How does a small protein grip a surface where greasy side chains lie beside charged ones? It must cover the hydrocarbon without leaving polar groups cut off from water and short of partners. That is the problem posed by our target, a cupin from Spirochaetota, whose site mixes leucine, isoleucine and tyrosine with glutamate-bearing loops.

Target sequence: MTEQYYYKSTTEREFDCVKDDERLIETLSDKGYTVYAIAQKSNQLIPYHEHPSEEMVIVLSGKVRYIVEEEIVDLEEGDIIRVRPHSVHSMIGISENGISNLLLVFI

Starting minibinder, 77 residues: RILFIRDLGLLYILIRERKGKVFAYINYYDEEEYGWPALMISIEVFEEIEKLSKDDEELLEKIIEFSKNSKNIDILK

Predicted structure:
């Protein structure tokens, strides 16, 4: 599969992490990344945009919907999306519980 | 490459050229569904709607009307 605009994965596949949010943050920080913790409200929109950095988002809890170019990509707990540089994308929180907790890293 | 961005609070429009084609990527708020549908349309379609709109408020109204009368909401199914 050609991953022209984004790549979807899981914490188990990428980081061999099972459940521990603190260990995941520690692992990312040890790799030299600045890790941003985001509390994304349901129905809160991040409008279409693009940027030169690759965007990695890890869903710690809840559910979000990414729209990357013309593809819908729903992510739930344990899922990761990596949006390629300059790919146009939008995101909205869709958790039934009102909030999604995310980690955001720009690579 | 981004050509144009417009932010009207309830309507967000990003116009971008890619591989020789130009598209408008639109987020708008749907008060009836309490959600944010997305719309990707060719620049030609967007320009026709814009020509029929006298100001930004009317543009928002016509974008919403176009989207509700079209099956282009497939991006957010």
């Amino acid at each position: 599969m050609t991953e022209q605009y984004y790549y979807k994965s899981t914490t188990e596949r990428e980081f061999d992490c099972v459940k521990d949010d603190e260990r995941l943050i520690e692992t990312l920080s040890d790799k030299g990344y600045t890790v941003y913790a985001i509390a994304q409200k349901s129905n809160q929109l991040i409008p279409y945009h693009e940027h030169p950095s690759e965007e990695m988002v890890i869903v710690l809890s809840g559910k979000v919907r990414y729209i990357v170019e013309e593809e819908i990509v729903d992510l739930e707990e344990g899922d990761i999306i990596r949006v390629r540089p300059h790919s146009v994308h939008s995101m909205i929180g869709i958790s039934e519980n009102g909030i999604s907790n995310l980690l955001l890293v720009f690579i | 490459r981004i050509l144009f961005i417009r932010d009207l609070g309830l309507l967000y429009i990003l116009i971008r050229e890619r591989k020789g084609k130009v598209f408008a990527y639109i987020n708008y708020y749907d008060e009836e569904e309490y959600g944010w549908p997305a719309l990707m349309i060719s620049i030609e379609v967007f320009e026709e709607i814009e020509k029929l709109s006298k100001d930004d408020e009317e543009l928002l109204e016509k974008i919403i009307e176009f989207s509700k009368n079209s099956k282009n909401i497939d991006i957010l199914k």

Every structure here is computed, and every shift in binding is a model's judgement of the interface, with nothing measured. Each mutant is made from, and compared with, the best so far, which we call the working design.

Problem: In your opinion, does I2L push predicted affinity up or down?

Solution: Neither, it seems. Ile2, on the binder's first strand, rests against target Glu50, while leucine only grazes it. Binder Arg16 gains a salt bridge to that glutamate, perhaps offsetting the loss. We keep isoleucine.

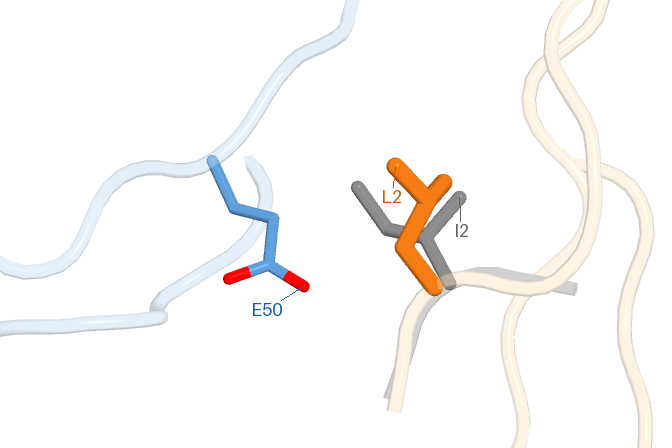
I2L beside target Glu50, with the old side chain gray, the new one orange and target residues blue. Dashes in these pictures mark polar contacts in a single prediction; the text goes by what most predictions agree on, which may be fewer bonds.

Problem: True or false: L14K with R18M weakens predicted binding?

Solution: True, and greatly. On the binder's second strand, Leu14 nestles among target Tyr48, His49 and Val88, while Arg18 hydrogen-bonds to target Tyr5 and pairs with Glu69. The mutant cannot be placed reliably on the target. It adds charge at a greasy contact and removes it from a salt bridge, but this pair alone cannot apportion the blame. Neither change stays.

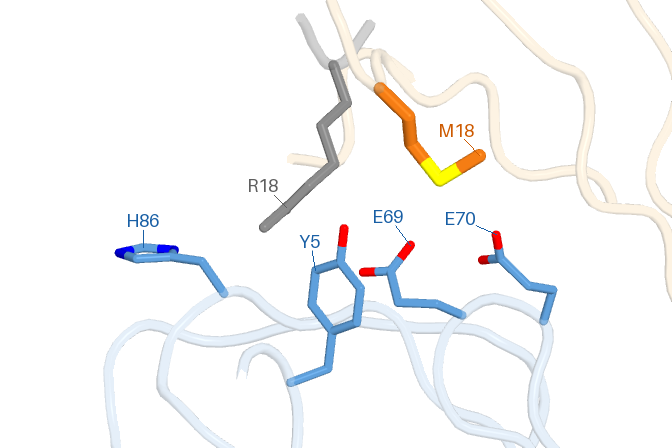
R18M laid onto the earlier pose, with target Tyr5, Glu69, Glu70 and His86.

Problem: Would you judge that Y25E damages modelled binding?

Solution: It does, severely. Tyr25, on the binder's third strand, lies against target Tyr48, Glu69 and Val88 and hydrogen-bonds to Glu69. With glutamate, no convincing complex emerges, probably because the ring is gone and a negative charge would face another. Tyrosine stays.

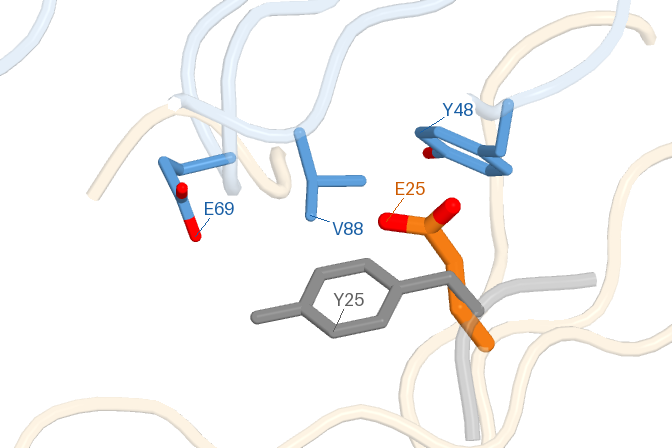
Y25E laid onto the earlier pose, with target Tyr48, Glu69 and Val88.

Problem: What is the predicted effect of R16F on binding?

Solution: Negative, strongly so. Arg16, on the binder's second strand, forms a salt bridge with target Glu69, hydrogen-bonds to the backbone of His86 and touches Val88. Phenylalanine offers bulk but neither polar interaction, which may explain why the mutant has no dependable pose. We retain arginine.

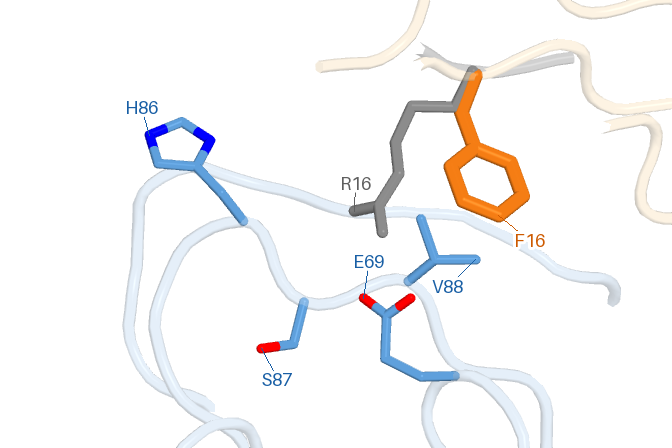
R16F laid onto the earlier pose, with target Glu69, His86, Ser87 and Val88.

Problem: Which way do you think L14K alone moves computed affinity?

Solution: Far down. Binder Leu14's fit against target Tyr48, His49 and Val88 gives way to an uncertain placement, plausibly because burying lysine's charge is costly. We discard the change. It is enough by itself to reproduce the earlier pair's failure, so the effect of R18M remains unknown.

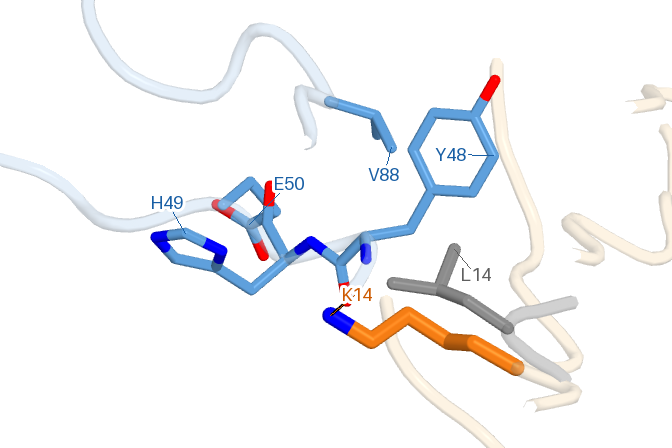
L14K with target Tyr48, His49, Glu50 and Val88.

Problem: True or false: Y34F with W36N is expected to give a weaker binder?

Solution: True, much weaker. In a binder loop, Tyr34 hydrogen-bonds through its backbone to target Asn43, while Trp36 bonds to that residue's backbone and covers target Leu45 and Ile92. The mutant finds no trustworthy pose and is dropped. Phenylalanine could keep a backbone bond, so losing tryptophan's broad ring is the likelier cause, though neither change is tested alone.

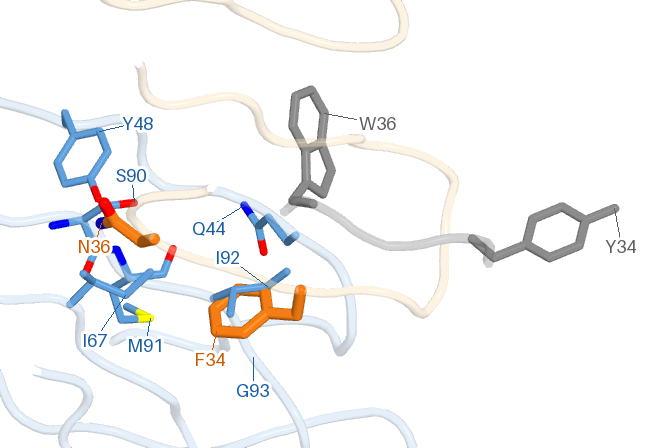
Y34F and W36N laid onto the earlier pose, with target residues including Gln44, Tyr48, Ile67 and Ile92.

Problem: In your assessment, does M40V harm predicted binding?

Solution: It doesn't; predicted binding improves. On the binder's fourth strand, methionine and valine both lean on target Glu70, and the mutant adds a hydrogen bond from the backbone of binder Lys77 to target Arg65. Valine is compact and favors strands, so it may steady this region. M40V enters the working design.

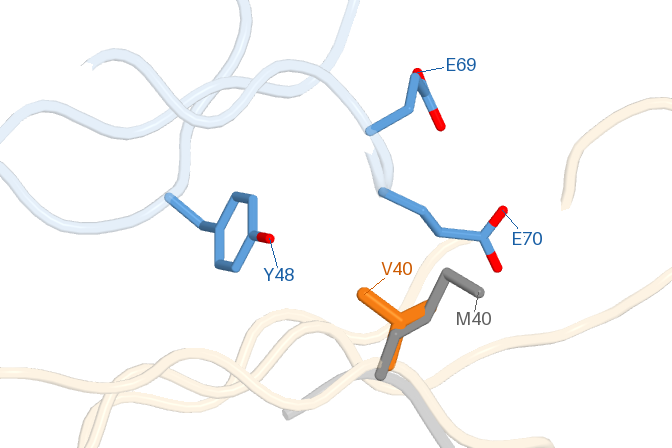
M40V with target Tyr48, Glu69 and Glu70.

Problem: What verdict describes the effect of D74K on modelled binding?

Solution: Positive. Asp74, in a loop near the binder's end, just brushes target Glu70. Lysine makes no lasting contact, and binder Lys77 loses its bond to target Arg65, so direct contacts do not explain the gain. Replacing a negative charge near an acidic loop may help at a distance. We carry D74K forward.

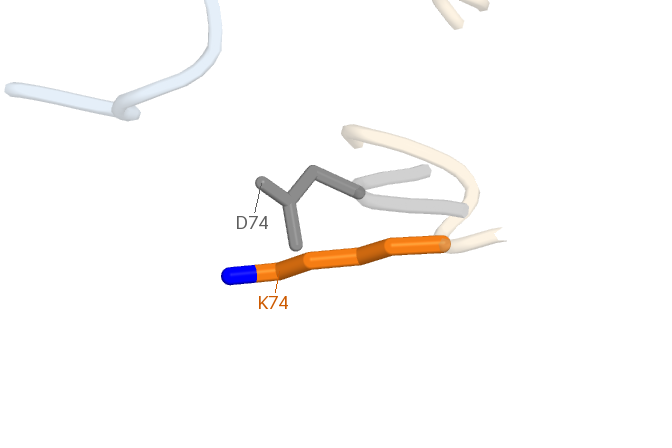
D74K, with the old binder laid onto the new pose and no target residue near enough to draw.

Problem: Would you say F4E with F23K raises or lowers predicted affinity?

Solution: It raises it. Position 4, on the binder's first strand, has no steady target contact before or after. On the third strand, Phe23 has none either, while Lys23 skims target Glu69 and Glu70. Binder Arg16 gains a salt bridge to target Glu50, and binder Arg18 loses its bridge to Glu69. Positive charge near the glutamates may help, but we cannot credit either change separately. Both join the working design.

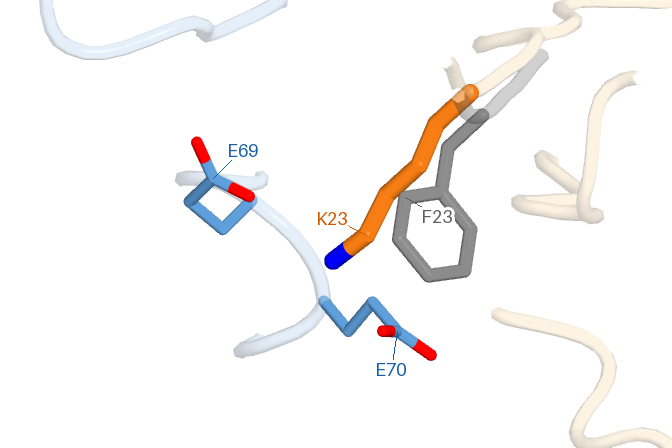
F23K with target Glu69 and Glu70.

Problem: True or false: Y12L with A38V weakens computed binding?

Solution: True, by a wide margin. Tyr12, on the binder's second strand, covers target Leu45 and Pro47, and Ala38, on the fourth, meets target Tyr48. The mutant has no credible docking position. Leucine may cover too little, or valine may crowd its neighbors; the pair cannot tell us which. We take neither.

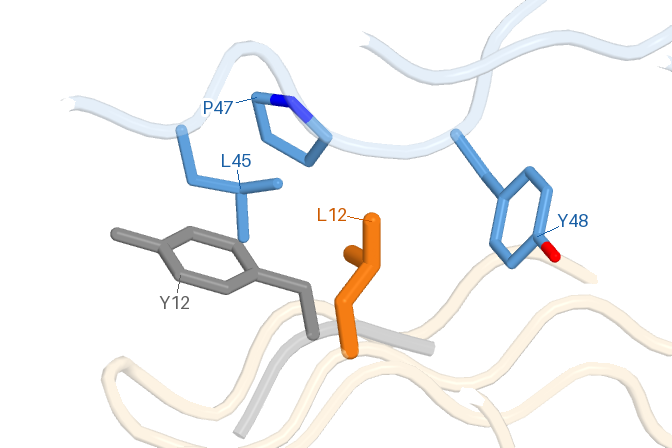
Y12L with target Leu45, Pro47 and Tyr48.

Problem: Do you judge A38M harmful to predicted binding?

Solution: It is, very. Binder Ala38 touches only target Tyr48, whereas methionine also reaches Ile67 and Glu70. Binder Arg18 and Lys23 gain salt bridges, but Arg16 loses its bridge to target Glu50, and binder Leu76 leaves target Glu70. The longer side chain may wedge the surfaces out of their earlier fit. Alanine stays.

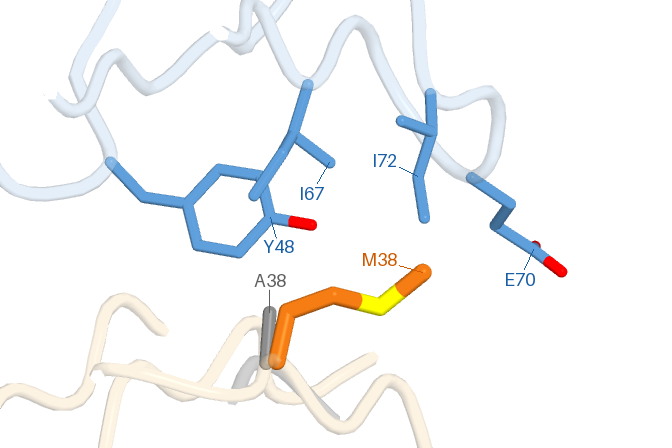
A38M with target Tyr48, Ile67, Glu70 and Ile72.

Problem: What effect is R16Y with V40H expected to have on binding?

Solution: Negative, and heavily so. Binder Arg16 now bridges target Glu50 and Glu69 besides bonding to the His86 backbone, and binder Val40 rests on target Glu70. No reliable complex is predicted for the mutant, which we set aside. R16F suggests that losing arginine could suffice, though histidine's share is unresolved.

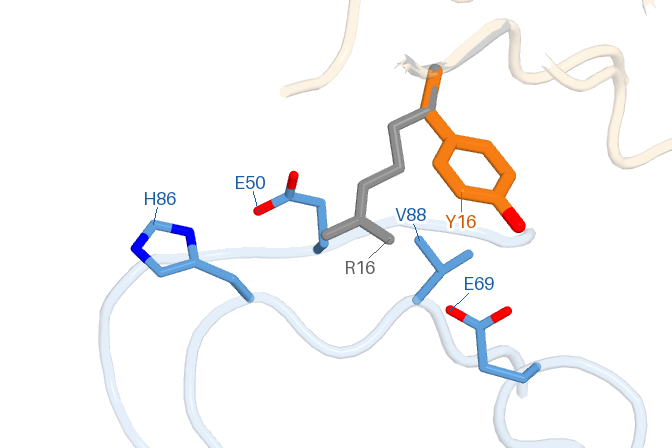
R16Y laid onto the earlier pose, with target Glu50, Glu69, His86 and Val88.

Problem: What is your view: does N27H send modelled affinity up or down?

Solution: Down. Asn27, on the binder's third strand, touches target Leu45 and Tyr48 and hydrogen-bonds to the Tyr48 backbone. Histidine keeps those neighbors but bonds to target Ser90 instead. Binder Arg18 and Lys23 gain salt bridges, while Tyr25 stops pressing against target Glu69. Perhaps the rigid ring fits awkwardly here. We keep asparagine.

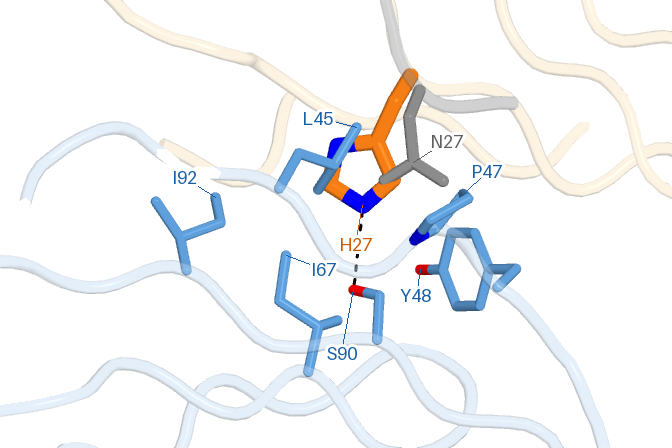
N27H with target Leu45, Pro47, Tyr48, Ile67, Ser90 and Ile92.

Problem: True or false: A38Y lowers predicted binding strength?

Solution: True, sharply. Tyrosine extends beyond alanine's contact with target Tyr48 to Ile67, Glu70 and Ile72, even bonding to the Glu70 backbone. Yet binder Leu14 loses target Val88, and binder Leu76 loses target Ile67 and Glu70. As with methionine, bulk here seems to buy contacts at its neighbors' expense. The working design stands.

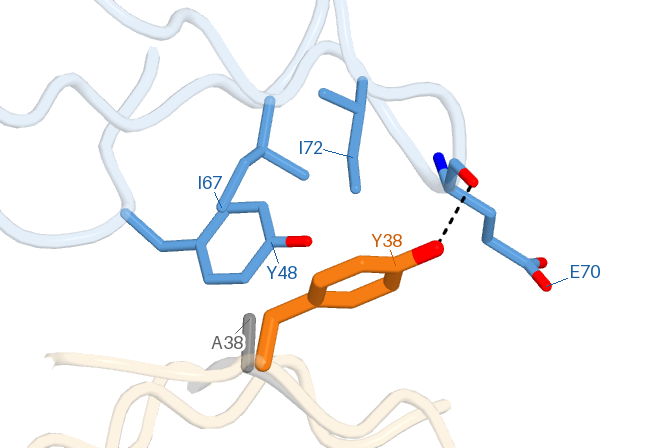
A38Y with target Tyr48, Ile67, Glu70 and Ile72.

Problem: By your reckoning, does R18W with N27M damage computed binding?

Solution: It doesn't; computed binding holds about steady. Binder Arg18 by now only grazes target Tyr5 and His86, and tryptophan settles against His86. Binder Met27 gives up the bond to target Tyr48's backbone but adds contact with Pro47 and Ser90. Binder Tyr34 and Trp36 release target Asn43, while binder Lys74 bonds to the backbone of target Glu70. Gains and losses may cancel, and flexible methionine may fit where histidine struggles. Neither change is adopted.

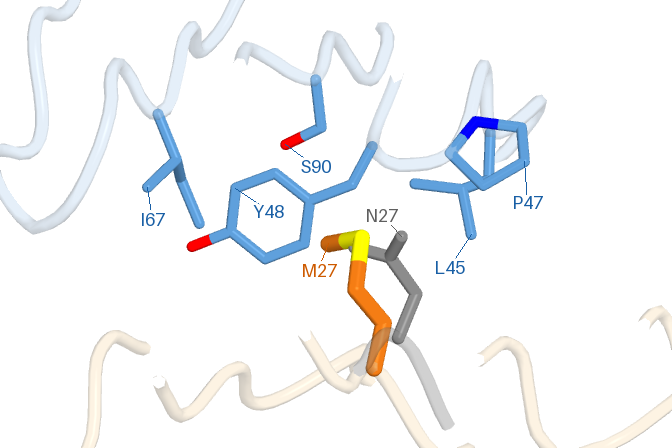
N27M with target Leu45, Pro47, Tyr48, Ile67 and Ser90.

Problem: Which word sums up the predicted effect of W36Y with L76V on binding?

Solution: Negative, and the loss is large. Both positions lie in binder loops. Tyr36 keeps tryptophan's contacts with target Leu45 and Ile92 but loses Asn43. Binder Leu76 lies across target Ile67, Glu70 and Ile72, whereas valine offers only a backbone bond to Arg65. Both smaller side chains probably cover less surface, though their effects cannot be separated. We keep neither.

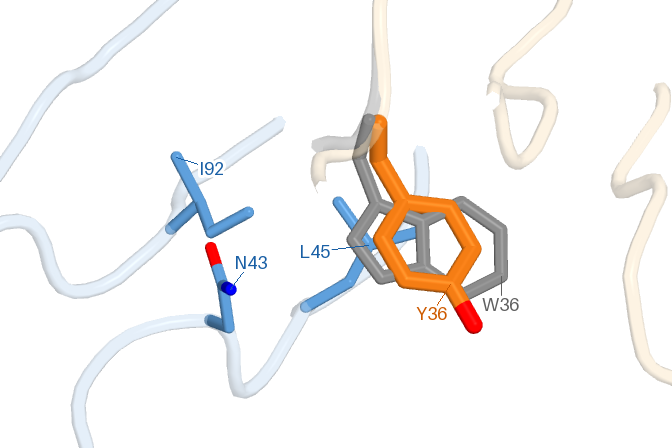
W36Y with target Asn43, Leu45 and Ile92.

The best design overall thus carries F4E, F23K, M40V and D74K. It is predicted to bind far better than the start, with a confidently modelled interface.

Final sequence: RILEIRDLGLLYILIRERKGKVKAYINYYDEEEYGWPALVISIEVFEEIEKLSKDDEELLEKIIEFSKNSKNIKILK

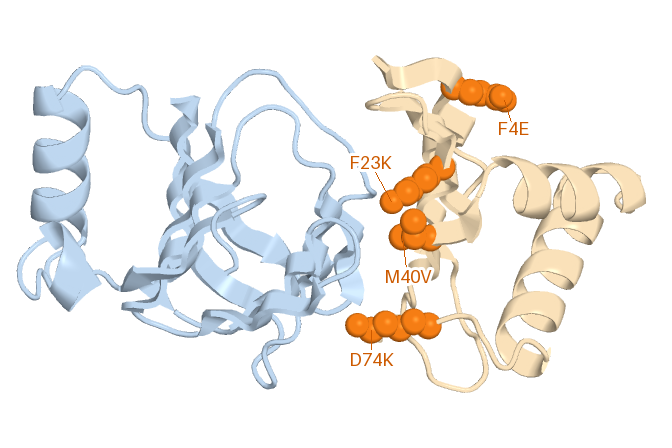
The whole final complex, target pale blue and binder pale orange, with side chains that differ from the start as orange spheres.

What, then, does this target want? The predictions favor a binder sheet that lays Tyr12, Leu14 and Tyr25 over the target's Leu45, Pro47, Tyr48 and Val88, with binder Arg16 reaching target Glu50 and Glu69. From the binder's loops, Trp36 and Leu76 add broad hydrophobic cover, although they, like Tyr12, are tested only in paired changes. They also favor a small alanine at binder position 38, valine over methionine at 40, and asparagine over histidine at 27. Lysines at 23 and 74 appear to suit the nearby acidic loop, the former judged only alongside F4E. Binder positions 2 and 18 look more forgiving.

The predictions argue against lysine at binder position 14, an acid at 25, an aromatic ring in place of Arg16, and bulk at 38, even when that bulk touches more of the target.